# Antibody substitutions against a DUF6624 domain

The target is a DUF6624 domain-containing protein from Streptomycetaceae.

Target sequence: MADHVDEGLRTELLARMDRDQQAREALGPAATDEEWARVNAVDADNTPWIMTVIAARGWPGRSLVGDDGATAAWLLVQHAPLEAQLTALPLLASAVAVGDAAFRDFAWLLDRIRMRQQLPQVFGSQFTRDRPSDPWQVYPMEKPEAAVDALRAAIGVDRVDTTRGILNPGT

Starting Fv, with heavy chain (HC) and light chain (LC) each numbered sequentially: VH: EVQLVESGGGLVQPGGSLRLSCAASGFTVYGYWIHWVRQAPGKGLEWVASIKPSEGATYYADSVKGRFTISADTSKNTAYLQMNSLRAEDTAVYYCARDVFVGFMDFILYWGQGTLVTVSS VL: DIQMTQSPSSLSASVGDRVTITCRASQSIFGYLAWYQQKPGKAPKLLIYSASKLLSGVPSRFSGSRSGTDFTLTISSLQPEDFATYYCQQFFSRKSTFGQGTKVEIK

Predicted structure:
């Protein structure tokens, strides 16, 4: 019983991830106020829901909701306000420690939190640009790129330069 | 430079066994998803098996489950596909491949050259 | 398991033609789809990841799009080097699956 996937929770997570992604995919190159309002409304609905799930069930890891449900849970938190992210981070870390969540998901959430706190990131997961025409640049990192690349290799993520190349086609 | 080099293909009789090797360079196999993908002559691509050594995770296509075993030796930076109880329908070029992670997604970017396995009496 | 239904299985086209290839997933895979090109005797090459994002070095005549579980690869003006077989792949599930392929032949 405890080892069985909660299919109801998994299905709801996947449905909410789908709504999240579709709203973001609908943003045009010059996104309108209405398009952004739809994204904001989706996030405002998802955040209290996922935080209620986390409060009741702990981090929804692979054992509870399957691999795809766990990805969805992480994505909803990745798009949540900073306060919710800070609440969730240690629970995600605990799930990773026992193999119930991906370390890569923790790395991305940690870096998102640090960027929102105006601190250098640890894993080089966040990229920014000043103008739509500028190449994507890695957000400042705490350690030199070679040291960050070693951390990324340990969690199965390519070097920063490889990611930069993929994000900036034609360069 | 990321490179994957397959070896160990050849002619084998039905019911026989063969071990394929995927020697990796430019990265450490320990932290990455490594895949075997095969292509029978004149046919499409078929995913066979995947491993992520750091997580102890393996996955198999139903067509090979129970007969094939994917493994890795991190000290040799090499992944393996042990193929047992081979059948004529296992005849294919076997590719080794590796994921890259970008934009919250894993997808195969790096492919080896392939090694031919022929199962024929 | 997630089934990827690719169509057509083959097509004949002339240089300069617009070519459209489709894949349909048997369940939602969100944007977790890649497109590959393969020439005879060669390993596949990645063209598009995340349903619509062009890999560095791939010509801009290639594009991808998604509508629900339907995915489309488009070549806006076919060139001689584009005669090849094209595959979609879902990578949302660890048990990944490919479409059966589309052979694009010279008319």
């Amino acid at each position: 019983m405890a080892d069985h996937v909660d299919e109801g929770l998994r299905t709801e997570l996947l449905a909410r991830m789908d709504r999240d992604q579709q709203a973001r995919e609908a943003l045009g190159p010059a996104a309108t106020d209405e398009e952004w309002a739809r994204v904001n409304a989706v996030d405002a609905d998802n955040t209290p829901w996922i935080m209620t799930v986390i409060a009741a069930r702990g981090w929804p890891g692979r054992s509870l909701v399957g691999d795809d449900g766990a990805t969805a849970a992480w994505l909803l938190v990745q798009h949540a306000p900073l306060e919710a992210q800070l609440t969730a981070l240690p629970l995600l870390a605990s799930a990773v420690a026992v193999g119930d969540a991906a370390f890569r998901d923790f790395a991305w959430l940690l870096d998102r939190i640090r960027m929102r706190q105006q601190l250098p990131q640890v894993f080089g997961s966040q990229f920014t640009r000043d103008r739509p025409s500028d190449p994507w640049q890695v957000y400042p990192m705490e350690k030199p790129e070679a040291a960050v690349d070693a951390l990324r290799a340990a969690i199965g993520v390519d070097r920063v330069d490889t990611t930069r190349g993929i994000l900036n086609p034609g360069t | 430079e990321v490179q994957l080099v397959e070896s160990g293909g050849g002619l084998v009789q039905p019911g026989g066994s063969l071990r394929l090797s995927c020697a990796a360079s430019g990265f450490t196999v320990y932290g990455y998803w490594i895949h075997w993908v095969r292509q029978a002559p004149g046919k499409g691509l078929e995913w066979v098996a995947s491993i992520k050594p750091s997580e102890g995770a393996t996955y198999y296509a139903d067509s090979v489950k129970g007969r094939f075993t994917i493994s890795a030796d991190t000290s040799k930076n090499t992944a393996y596909l042990q193929m047992n109880s081979l059948r004529a329908e296992d005849t294919a070029v076997y590719y080794c491949a590796r994921d890259v992670f970008v934009g919250f997604m894993d997808f195969i970017l790096y492919w080896g050259q392939g090694t031919l396995v022929t199962v024929s009496s | 398991d997630i089934q990827m239904t690719q169509s057509p299985s083959s097509l004949s086209a002339s240089v300069g033609d617009r070519v459209t290839i489709t894949c349909r997933a048997s369940q939602s895979i969100f944007g977790y789809l890649a497109w590959y090109q393969q020439k005879p005797g060669k390993a596949p090459k990645l063209l598009i990841y995340s349903a619509s994002k062009l890999l560095s070095g791939v010509p801009s005549r290639f594009s991808g799009s998604r509508s629900g579980t339907d995915f489309t690869l488009t070549i806006s003006s076919l060139q001689p080097e584009d005669f090849a077989t094209y595959y979609c792949q879902q990578f949302f599930s660890r048990k990944s699956t490919f479409g059966q392929g589309t052979k694009v032949e010279i008319k």

All structures and binding outcomes here are computed predictions, with no affinity measurements behind them.

## The HC loops and CDR-L1

What do HC G31A and D106S do? G31 makes a backbone hydrogen bond with target G156, and D106 a salt bridge with target R104.

Prediction: The candidate is a poorer predicted binder than the start. The pose shifts and neither new residue keeps a steady contact, so the lost bonds may have helped position the antibody.

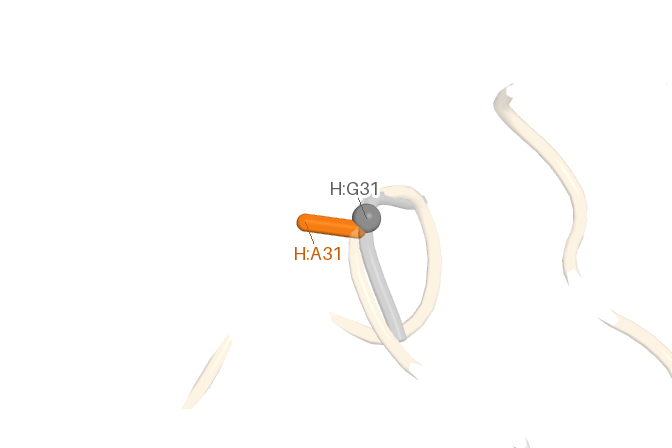
HC G31A, with the old binder overlaid on the new pose and no target residue near enough to draw; close-ups show old side chains gray, new ones orange and target residues blue. Here and below, any dashes link polar atoms that lie close in one sampled model; a bond that most other predictions lack is treated as absent in the text.

What follows from HC F101L with LC F30H and F92L? These phenylalanines pack against target R104/W108, L14/M17/D18 and L14/D68, respectively.

Prediction: A poorer predicted binder results. HC L101 adds target V157, but LC H30 keeps only D18 and LC L92 merely grazes M17 and D68. Weaker hydrophobic packing by the LC may outweigh gains elsewhere, including a salt bridge from LC R94 to target D67.

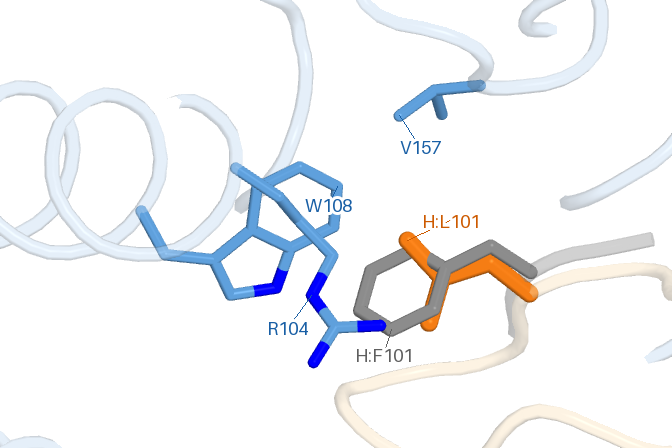
HC F101L beside target R104, W108 and V157.

How does HC R98F fare with LC F30G and Y32R? R98 forms a salt bridge with target D158, F30 covers target L14, M17 and D18, and Y32 rests on M17.

Prediction: This is a far poorer predicted binder, with no reliable pose. Removing a charge pair and two aromatic contacts together may be too costly.

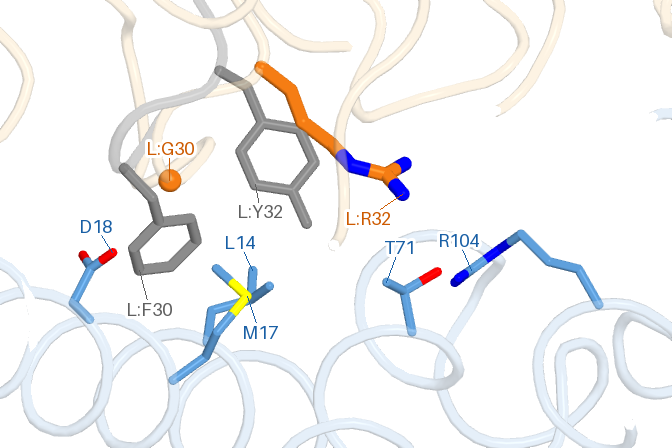
LC F30G and Y32R near target L14, M17, D18, T71 and R104.

What about HC V100W and F104Y with LC F30R? V100 brushes target D158 and I166, F104 packs against target W74 and W108, and F30 covers target L14, M17 and D18.

Prediction: The candidate is a much poorer predicted binder, and its placement is uncertain. Extra bulk in CDR-H3 or a charge beside hydrophobic residues could be responsible.

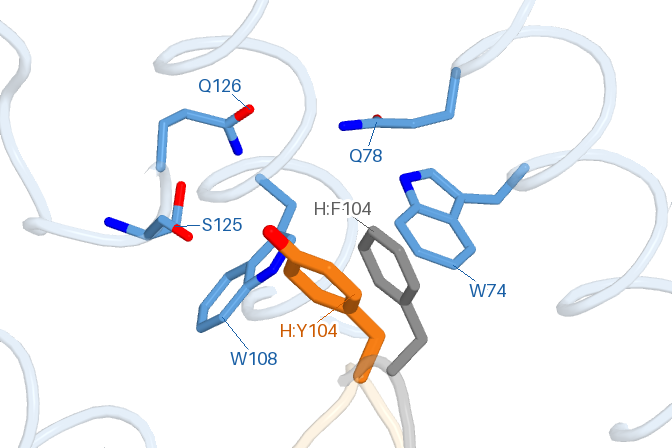
HC F104Y overlaid on the earlier pose, near target W74, Q78, W108, S125 and Q126.

## The LC surface and the charged contacts

What changes with LC F30Y and L55M? F30 lies against target L14, M17 and D18, while L55 only just reaches target I166.

Prediction: The pair gives a better predicted binder and becomes the best design so far. Y30 retains packing on target M17 and D18, and M55 now packs against I166. Methionine's flexible reach may help, though either substitution could account for the gain.

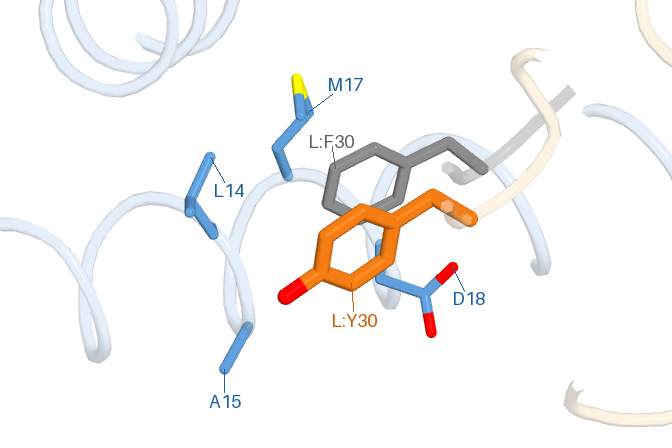
LC F30Y beside target L14, A15, M17 and D18.

What is the effect of HC E55P and F101M? E55 forms a salt bridge with target R62, and F101 packs against target R104 and W108.

Prediction: The result is a far poorer predicted binder without a dependable pose. Proline removes the charge and constrains the backbone, while methionine lacks a flat ring; either may matter.

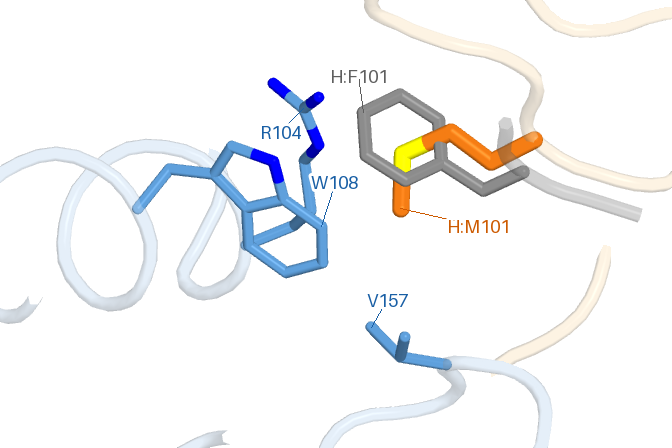
HC F101M near target R104, W108 and V157.

How do LC Y32R and F92M compare? In the best design so far, Y32 grazes target M17, and F92 grazes target L14 and D68.

Prediction: This is an equally good predicted binder, more or less, and is not kept. R32 lightly touches target M17 and T71. M92 packs against L14 and D68, perhaps offsetting the lost contact between HC V102 and target L167.

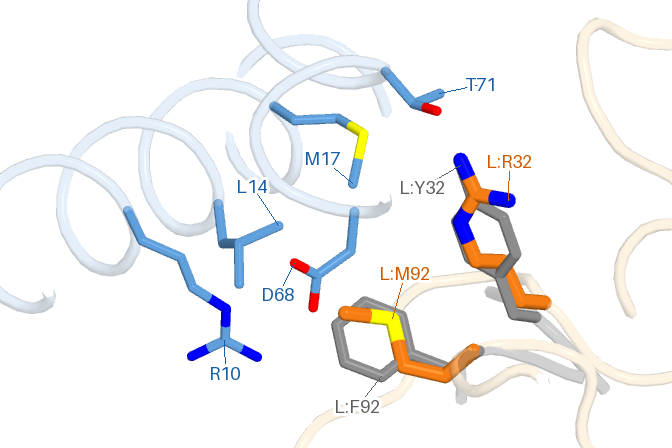
LC F92M and Y32R near target R10, L14, M17, D68 and T71.

What happens with LC Y49L and R94L? Framework residue Y49 packs against target I166, and R94 forms a salt bridge with target D67.

Prediction: They make a poorer predicted binder. L49 scarcely reaches target I166, and LC M55 loses its packing there too. L94 touches D67 but cannot pair with its charge. Both losses plausibly contribute.

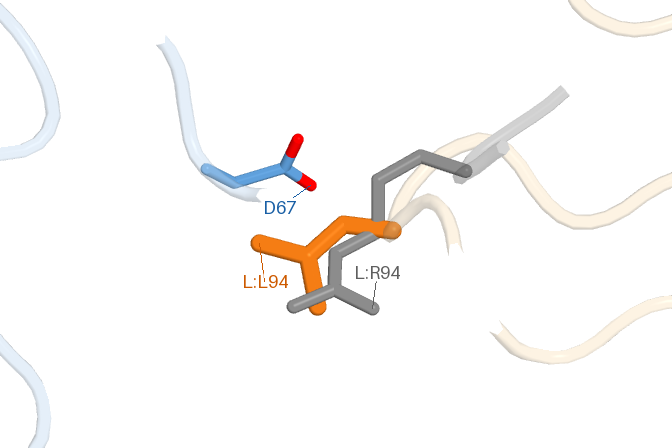
LC R94L beside target D67.

What comes of HC R98H, D99Y and L109R? R98 pairs with target D158, D99 brushes that residue, and L109 brushes target I166.

Prediction: The candidate is a poorer predicted binder. It adopts another pose, where none of the three holds a steady contact. Shorter and usually neutral, histidine is probably a weak replacement for the arginine.

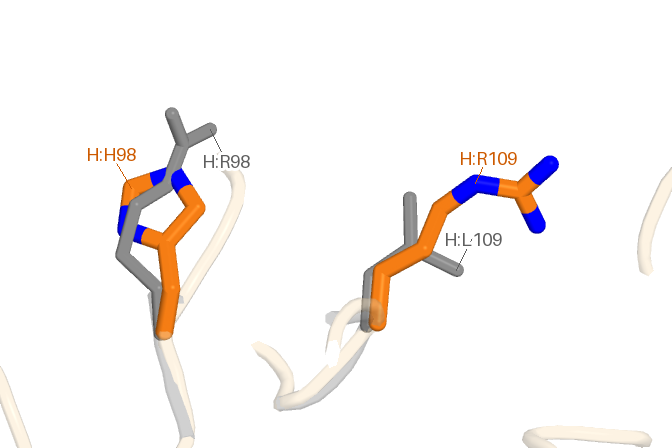
HC R98H and L109R, with the old binder overlaid on the new pose and no target residue near enough to draw.

## CDR-H1, CDR-H3 and the I166 patch

How do HC G31N and F101Y fare? G31 now sits loosely by target I155 and G156, and F101 packs against target R104 and W108.

Prediction: This better predicted binder becomes the best design so far. N31 hydrogen-bonds to the backbone of target A153, Y101 preserves the ring's contacts, and HC F104 gains target M17. Together these may outweigh two lost contacts, HC Y59 with target D67 and HC V102 with target L167.

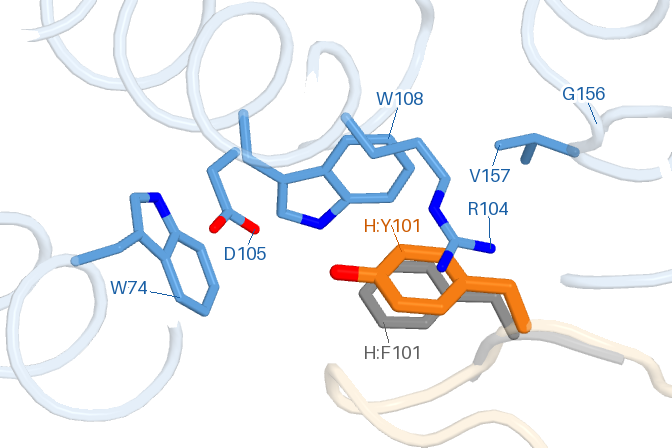
HC F101Y among target W74, R104, D105, W108, G156 and V157.

What do LC Y49K and L54Y bring? Y49 rests on target I166, while L54 skims target I166 and P169.

Prediction: They yield a much poorer predicted binder. Both new residues only graze target I166. As with Y49L, losing the ring probably weakens this hydrophobic contact, although neither candidate tests position 49 alone.

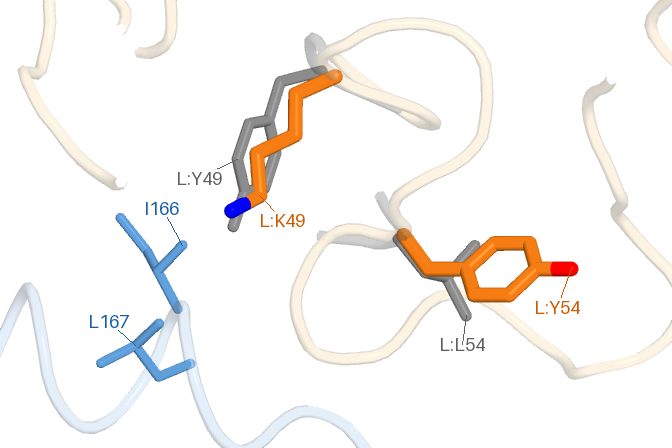
LC Y49K and L54Y near target I166 and L167.

Where do HC F104I and LC R94K lead? F104 now packs against target M17, Q21, T71, W74 and L75, while R94 just brushes target D67.

Prediction: The candidate is a poorer predicted binder. I104 keeps only target Q21, W74 and L75, and K94 has no steady contact. The branched isoleucine may fit this surface less well.

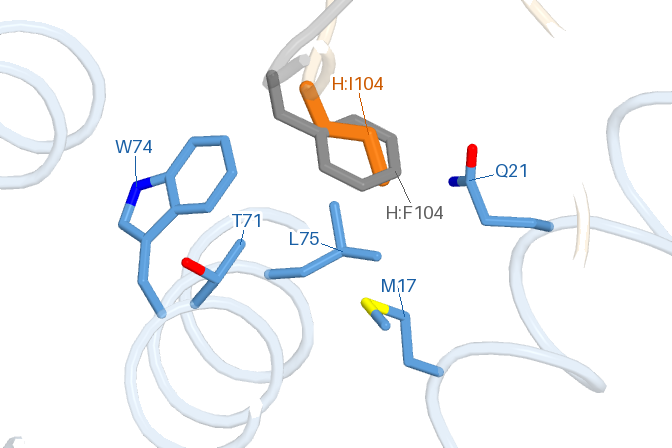
HC F104I near target M17, Q21, T71, W74 and L75.

What about HC N31L with LC M55I? N31 hydrogen-bonds to the backbone of target A153, and M55 packs against target I166.

Prediction: Neither a better nor a poorer predicted binder emerges, so the pair is dropped. L31 packs against target A154 and G156, and I55 keeps I166. HC Y32 gains a hydrogen bond to target V157's backbone, while HC F104 loses target M17. These trades may cancel.

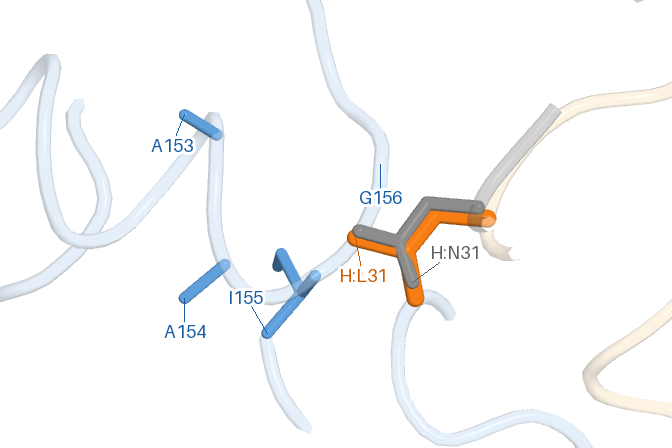
HC N31L beside target A153, A154, I155 and G156.

## CDR-H3 and its LC neighbours

What follows from HC D99S and F104G with LC R94K? D99 has no steady target contact, F104 lies against target M17, Q21, T71, W74 and L75, and R94 brushes target D67.

Prediction: The three give a better predicted binder, now the best design so far. S99 has no steady contact, G104 grazes target W108, and K94 grazes D67. Elsewhere, HC Y59 regains target D67, HC V102 regains target L167, and LC Y30 hydrogen-bonds to target L14's backbone. Glycine may let the loops settle differently. R94K also accompanied F104I, which points toward the HC substitutions without separating them.

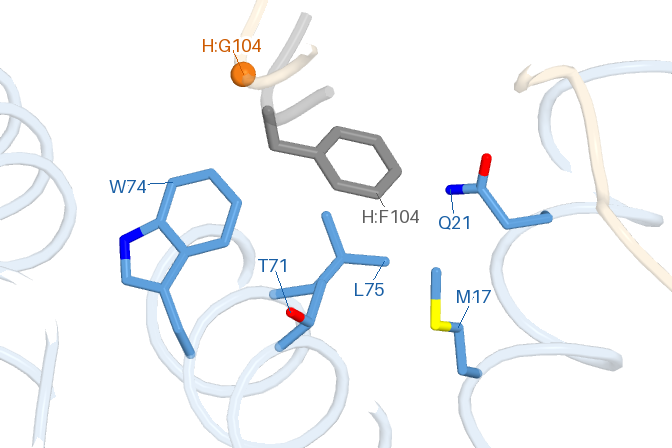
HC F104G near target M17, Q21, T71, W74 and L75.

How do HC V100P and LC S56D fare? V100 packs against target D158, and S56 against target P169.

Prediction: A far poorer predicted binder results, with no trustworthy pose. Proline may distort CDR-H3, or aspartate may be unfavorable beside the nonpolar target P169.

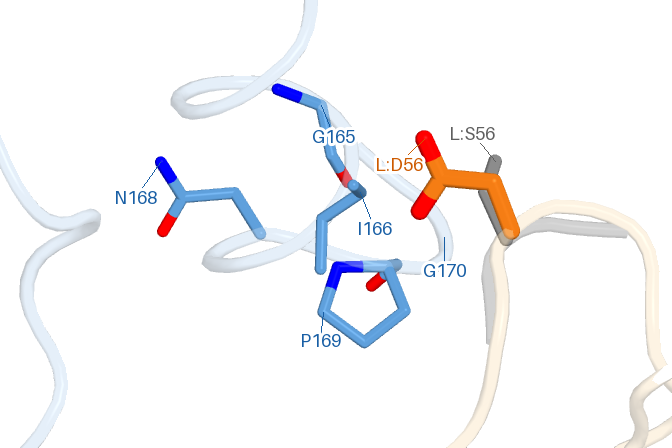
LC S56D overlaid on the earlier pose, near target G165, I166, N168, P169 and G170.

What is the effect of HC G103L and LC F91Y? Neither original residue touches the target steadily.

Prediction: This is a poorer predicted binder. L103 packs against target L167 while HC V102 loses that contact, and Y91 still has no steady partner. The contacts alone do not explain the decline.

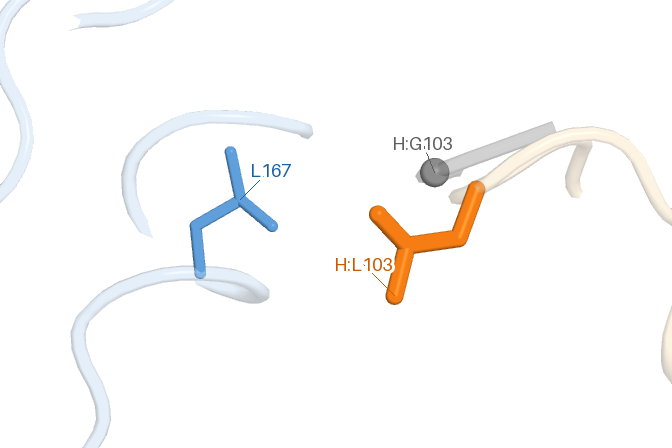
HC G103L beside target L167.

## The complete interface

The best design overall carries HC G31N, D99S, F101Y and F104G with LC F30Y, L55M and R94K. It is a far better predicted binder than the start, and its interface is modelled with confidence.

Final sequence: VH: EVQLVESGGGLVQPGGSLRLSCAASGFTVYNYWIHWVRQAPGKGLEWVASIKPSEGATYYADSVKGRFTISADTSKNTAYLQMNSLRAEDTAVYYCARSVYVGGMDFILYWGQGTLVTVSS VL: DIQMTQSPSSLSASVGDRVTITCRASQSIYGYLAWYQQKPGKAPKLLIYSASKLMSGVPSRFSGSRSGTDFTLTISSLQPEDFATYYCQQFFSKKSTFGQGTKVEIK

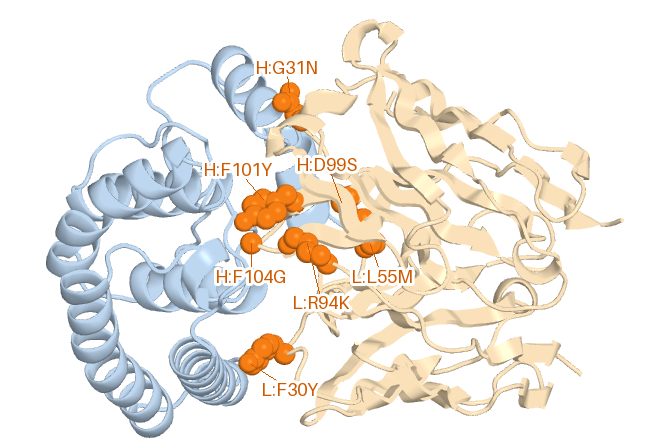
The whole final complex, with the target pale blue, the binder pale orange and side chains that differ from the start as orange spheres.

What does this target want from a binder? Every candidate combines substitutions, so individual preferences are inferred. The predictions favor aromatic rings at HC 101 against target R104 and W108, at LC 30 against target M17 and D18, and at LC 49 against target I166. Hydrophobic side chains at HC 102 and LC 55 add to the I166 patch, and one at LC 92 covers target L14. HC 31 accommodates asparagine or leucine.

They also favor keeping three HC salt bridges: E55 with target R62, R98 with target D158, and D106 with target R104. In CDR-H3, the best design pairs S99 with glycines at 103 and 104. Candidates with proline at HC 55 or 100, added bulk at HC 100 or 103, aspartate at LC 56, or no aromatic six-membered ring at LC 30 or 49 are all poorer predicted binders, making these the changes to avoid.